# Exploring a minibinder's interface with a DUF3024 protein

The target is a DUF3024 domain-containing protein from Actinomycetota, possibly just one domain of it: MAKIPDSTKASLHQRLSERARLRWPALSEIRMRYRAGFAYVDGVLADGQVLPLCRLRYADSARNWGFAIYRASHDDYEDSYLPTGVMGGPAEDALDTACGLYLNDPTVWT

Its site spans strands, loops and helices, mixing hydrophobic side chains with charges and exposed backbone.

The starting minibinder has 80 residues: SREEAERVDKELLELILAAHRYLRDGAKTKEQQERMADFRLELFKLFAGFRRAKRRGESLSDIEAELEAMQRELAAAVAQ

All structures here, and all verdicts on binding, are computed rather than measured. Each mutant is made from and compared with the incumbent, the best design so far. Replaced residues are always the binder's.

## F47I/A48G

Q: In helix 2, Phe47 rests on target Trp109, and Ala48 on Tyr81 and Trp109. What if both shrink?

A: The mutant ranks lower. Ile47 still meets Trp109, but Gly48 hardly reaches the target, and glycine may also loosen the helix.

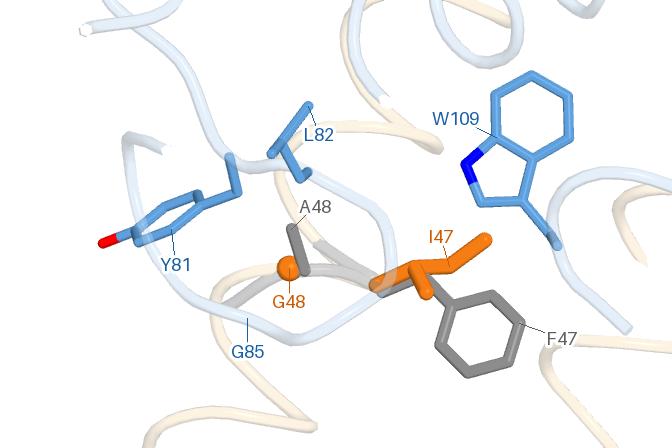
F47I/A48G near target Tyr81 and Trp109, with old side chains gray, new ones orange and target residues blue. Only one of the repeated predictions is pictured each time, with dashes for its possible hydrogen bonds; a bond that most other predictions lack is treated as absent in the text.

## A48H/R52N

Q: Ala48 shares target Tyr81 with Arg52, which also touches target Gly85. How do histidine and asparagine fare?

A: Predicted binding is greatly reduced, and no reliable complex emerges. Crowding at 48 or lost reach at 52 could be responsible.

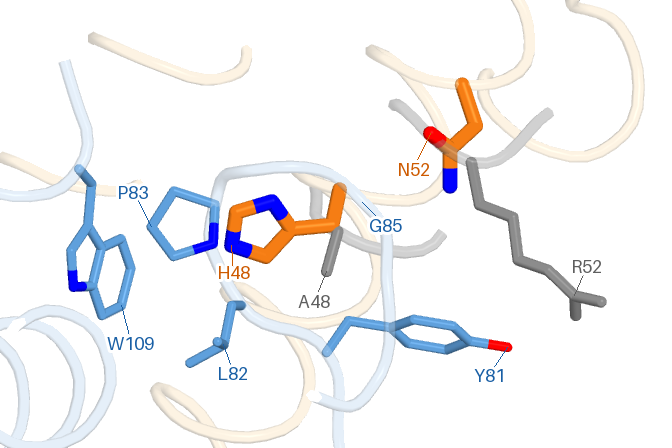
A48H/R52N near target Tyr81, Gly85 and Trp109.

## L17V/D38T/F44I/F47S

Q: Leu17 in helix 1 touches target Pro106, Asp38 grazes Ser73, Phe44 covers Gly100, Leu101 and Trp109, and Phe47 meets Trp109. What does replacing all four do?

A: The mutant ranks far lower and cannot be placed confidently. Removing both rings from Trp109 is a plausible cause.

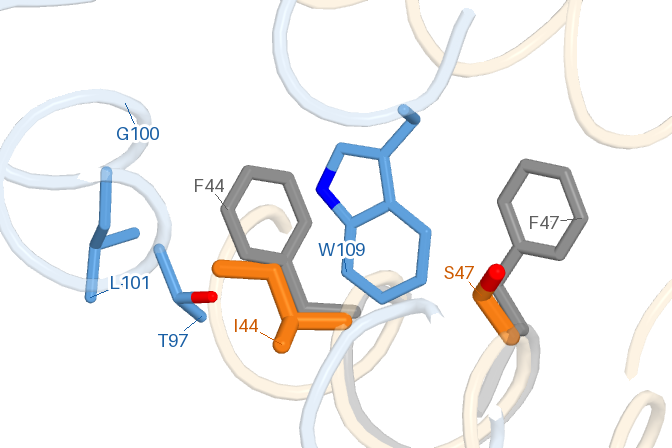
F44I/F47S laid onto the earlier pose, near target Leu101 and Trp109.

## D38S/A48L

Q: Asp38 skims target Ser73, while Ala48 sits against Tyr81 and Trp109. What happens with serine and leucine?

A: The pair is predicted to be strongly deleterious, leaving the binder's placement uncertain. Leucine may be too bulky here.

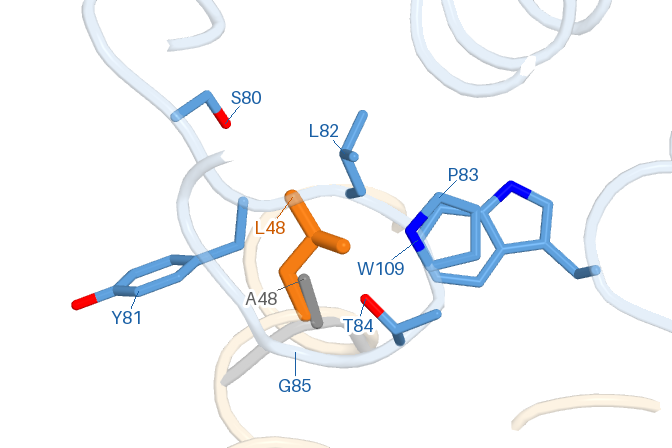
A48L laid onto the earlier pose, near target Tyr81 and Trp109.

## R40L

Q: Arg40 in helix 2 hydrogen-bonds to target Asn104 and the backbone of Gly100 and Leu101. What if it becomes nonpolar?

A: Predicted binding is greatly improved, making this mutant the incumbent. Leu40 gives up those bonds and simply rests on Leu101. It probably suits that hydrophobic neighbor better than a partly buried charge does.

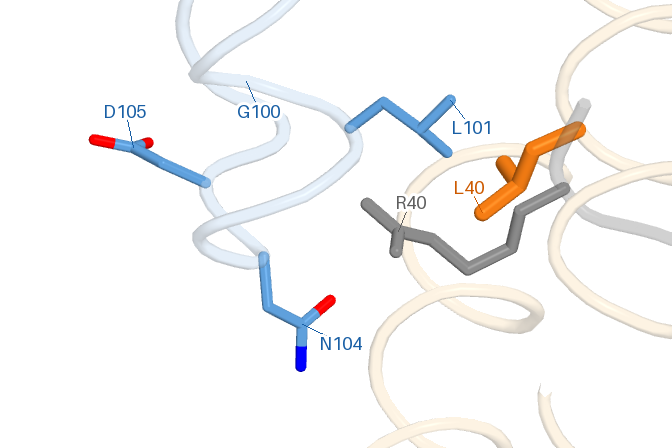
R40L near target Gly100, Leu101 and Asn104.

## A48L

Q: Ala48 now touches target Tyr81 and Gly85. What does leucine do by itself?

A: It ranks lower. Leu48 reaches target Tyr81 and Pro83, but the binder shifts and its Leu17 leaves target Pro106, suggesting too little room at 48.

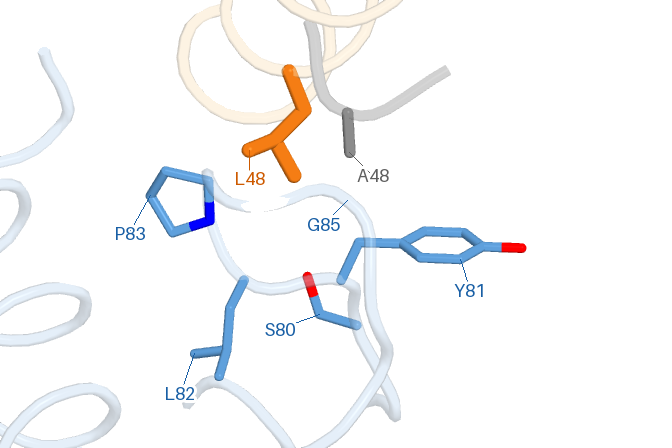
A48L near target Tyr81, Pro83 and Gly85.

## A48Y

Q: How does an aromatic ring fare in place of Ala48, beside target Tyr81?

A: By the model, this mutant is far less likely to bind, and it has no dependable pose. The space seems too tight for a ring.

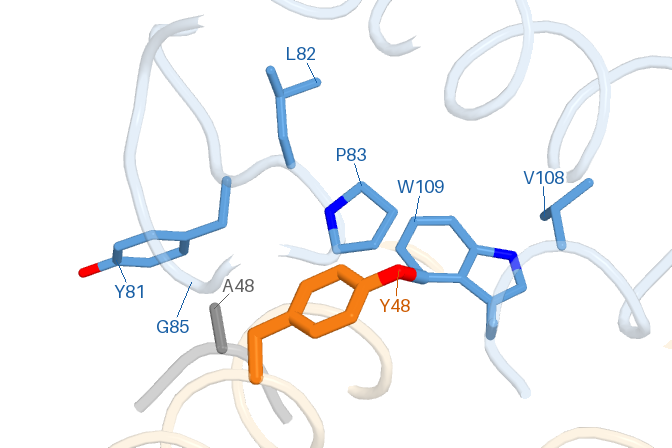
A48Y near target Tyr81, Pro83 and Trp109.

## F47I

Q: Phe47 leans on target Trp109. What does isoleucine alone change?

A: The replacement is predicted to be neutral, so the incumbent stays. Ile47 keeps the contact, which points to glycine as the likely problem in F47I/A48G.

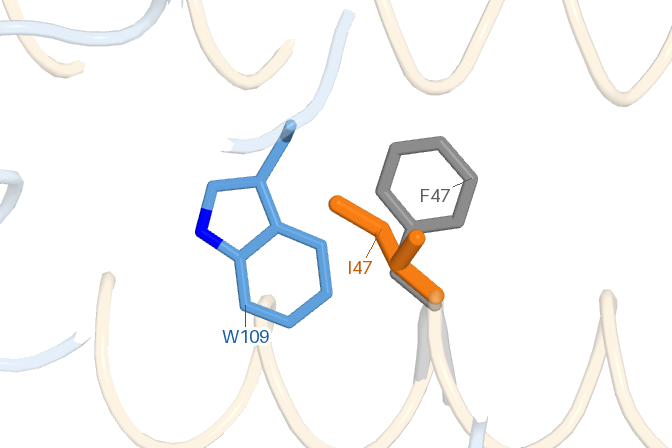
F47I beside target Trp109.

## R51L

Q: Arg51 in helix 2 hydrogen-bonds to the backbone of target Pro83 and Trp109. How does leucine compare?

A: Predicted binding is reduced. Leu51 only brushes the target loop from Pro83 to Gly85. Unlike those of Arg40, this arginine's bonds appear worth keeping.

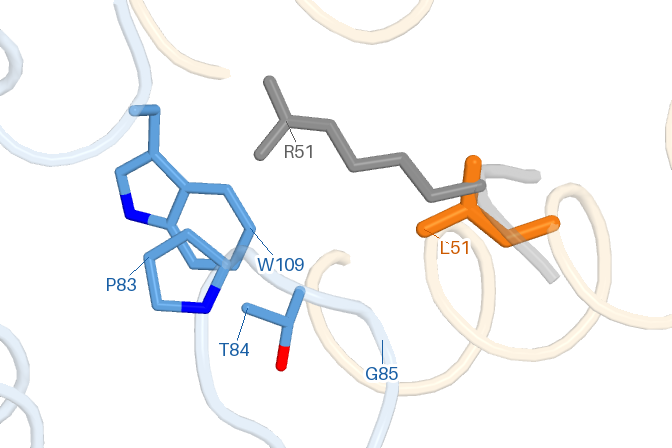
R51L near target Pro83, Thr84 and Trp109.

## H20F/R24N/L40D/R52I

Q: His20 and Arg24 hydrogen-bond to target Asn104, Leu40 touches Leu101, and Arg52 bonds to the Gly85 backbone. What follows from replacing them together?

A: The mutant ranks far lower. Phe20 packs broadly, but those hydrogen bonds vanish, and Asp40 puts a charge against Leu101. Either effect could contribute.

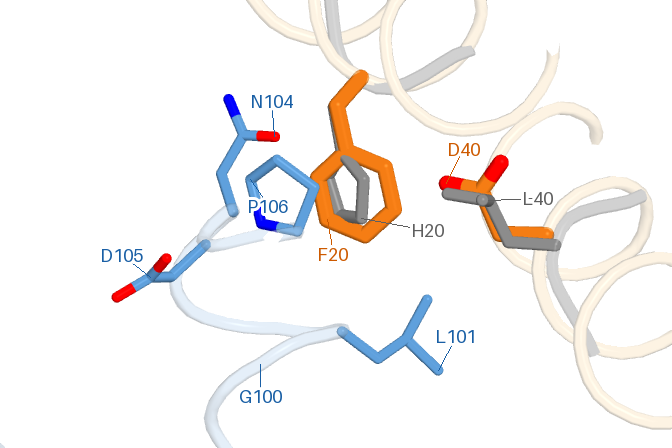
H20F/L40D near target Leu101, Asn104 and Pro106.

## L41G/F44D/F47W/A48L

Q: Leu41 covers target Ile69, Arg71 and Leu101, Phe44 and Phe47 share Trp109, and Ala48 meets Tyr81. What if this face is reshaped?

A: Predicted binding falls sharply, with no trustworthy arrangement. Glycine and aspartate probably strip away hydrophobic packing, while Leu48 has already ranked lower alone.

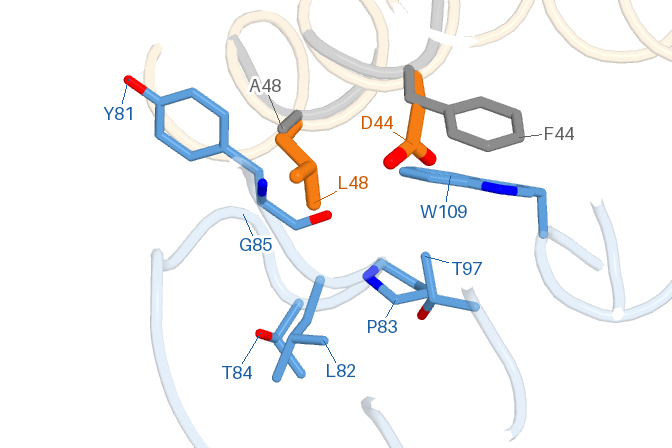
F44D/A48L laid onto the earlier pose, near target Tyr81, Thr97 and Trp109.

## H20A/K45E/R51L/R55N

Q: His20 bonds to target Asn104, Lys45 pairs with Glu78, and Arg51 and Arg55 bond to target backbone. How do these replacements fare?

A: They are predicted to be highly deleterious, and the model settles on no clear complex. Lost hydrogen bonds and repulsion between Glu45 and target Glu78 are possible reasons.

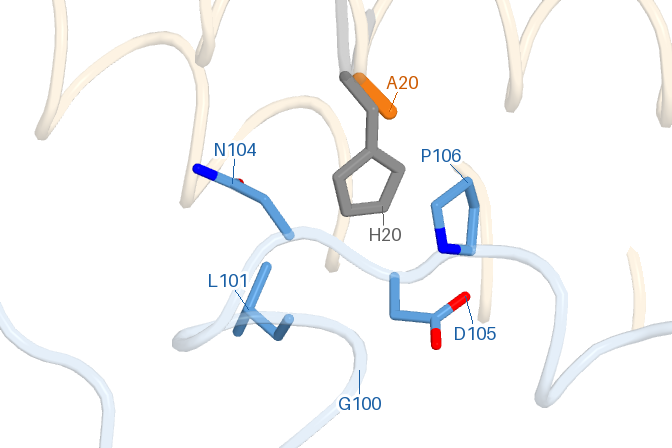
H20A near target Asn104 and Pro106.

## K45N

Q: Lys45 in helix 2 forms a salt bridge with target Glu78 and touches Tyr81. What does an uncharged amide do?

A: The mutant ranks lower. Asn45 keeps Tyr81 and hydrogen-bonds to target Ser80, apparently too little to repay the lost charge pair.

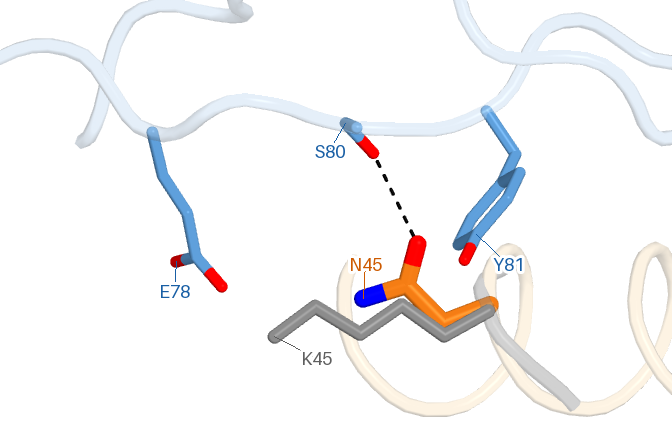
K45N near target Glu78, Ser80 and Tyr81.

## L17I/L41I

Q: Leu17 meets target Pro106, and Leu41 meets Ile69, Arg71 and Leu101. What if both branch closer to the backbone?

A: The pair is predicted to be beneficial and gives the new incumbent. Both isoleucines keep the same partners, while binder Asp38 and Glu42 gain salt bridges to target Arg71. A subtly altered fit may explain this, though neither replacement is isolated.

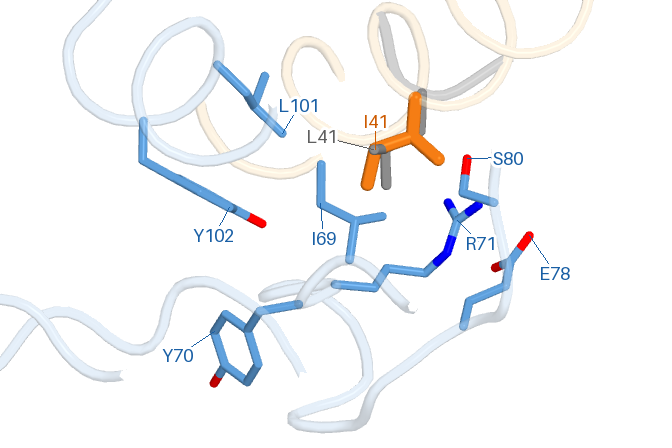
L41I near target Ile69, Arg71 and Leu101.

## I16L/E34Y/A37E/F47I

Q: Ile16 touches target Pro106 and Trp109, Glu34 meets Ala72 and Ser73, Ala37 scarcely reaches Leu101 and Tyr102, and Phe47 rests on Trp109. How does this combination rank?

A: It ranks higher and becomes the incumbent. Glu37 now lies against Leu101 and Tyr102, while the other three keep their partners. Added reach at 37 may help, but the credit belongs to the group.

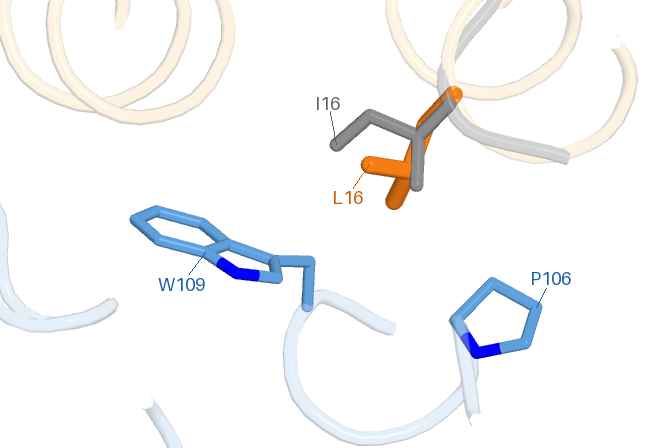
I16L near target Pro106 and Trp109.

## L13E/Y34A/E37I/F44Y

Q: Leu13 grazes target Trp109, Tyr34 covers Ala72 and Ser73, Glu37 meets Leu101 and Tyr102, and Phe44 spans Ile69, Thr97, Leu101 and Trp109. What comes of changing them?

A: Predicted binding is essentially unchanged, and the incumbent remains. Glu13 reaches target Thr110, Ala34 loses Ala72, Ile37 keeps its partners, and Tyr44 adds a bond to the Leu101 backbone. Gains and losses may cancel.

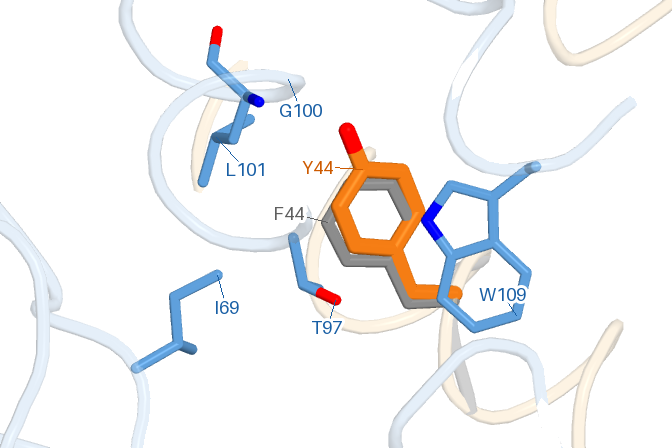
F44Y near target Ile69, Thr97, Leu101 and Trp109.

## D38S

Q: Asp38 in helix 2 now hydrogen-bonds to target Ser73. What does serine alone do?

A: It ranks about the same and is not carried forward. Ser38 loses the bond, while binder Glu37 gains one to the target's Ala72 backbone, perhaps compensating. This suggests leucine is the main liability in D38S/A48L.

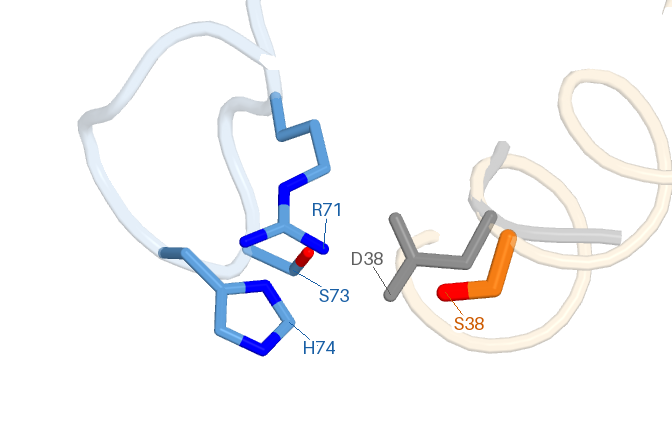
D38S near target Arg71, Ser73 and His74.

## L16R/L40M/I47V/R51E

Q: Leu16 and Ile47 touch target Trp109, Leu40 meets Leu101, and Arg51 bonds to the Pro83 and Trp109 backbone. What happens when all four change?

A: The model finds binding far less likely. Arg16 bonds to the backbone of target Pro106 and Val108, and Met40 keeps Leu101, but Val47 leaves Trp109. Glu51 cannot donate arginine's hydrogen bonds, which probably adds to the cost.

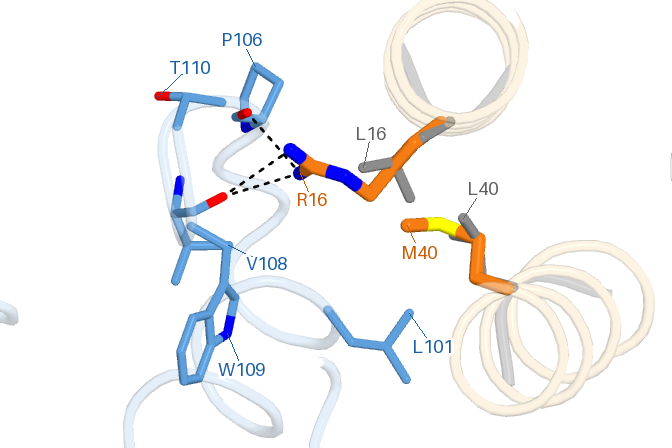
L16R/L40M near target Leu101, Pro106 and Trp109.

## The final design and what the target wants

The best design carries I16L/L17I/E34Y/A37E/R40L/L41I/F47I and ranks far above the start: SREEAERVDKELLELLIAAHRYLRDGAKTKEQQYRMEDFLIELFKLIAGFRRAKRRGESLSDIEAELEAMQRELAAAVAQ

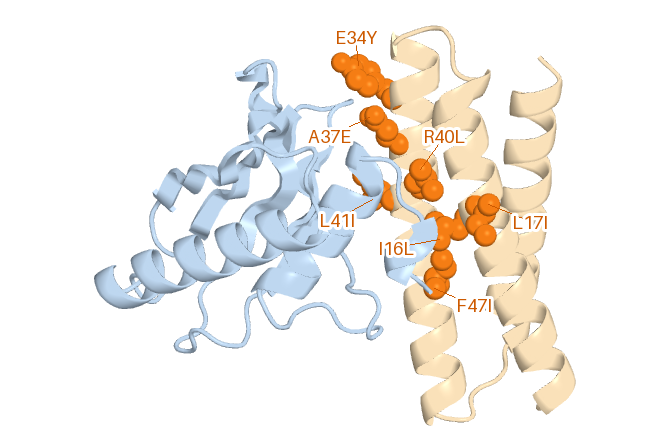
The final complex, with the target pale blue, the binder pale orange and side chains that differ from the start as orange spheres.

The predictions favor a hydrophobic center: aliphatic residues at binder positions 16 and 17 against target Pro106, isoleucine at 41 over Ile69 and Leu101, an aromatic ring at 44, and phenylalanine or isoleucine at 47 against Trp109. The clearest single preference is leucine over arginine at 40, beside target Leu101.

Around that center, they favor keeping binder Lys45 for target Glu78 and binder Arg51 for the target's backbone. The binder's His20, Arg52 and Arg55 also supply hydrogen bonds, though they are tested only in combinations. Positions 34, 37 and 38 look more tolerant.

Binder position 48 does best as alanine, with bulky residues and probably glycine disfavored. Combined replacements also argue, less directly, against acidic side chains at 40, 44, 45 and 51.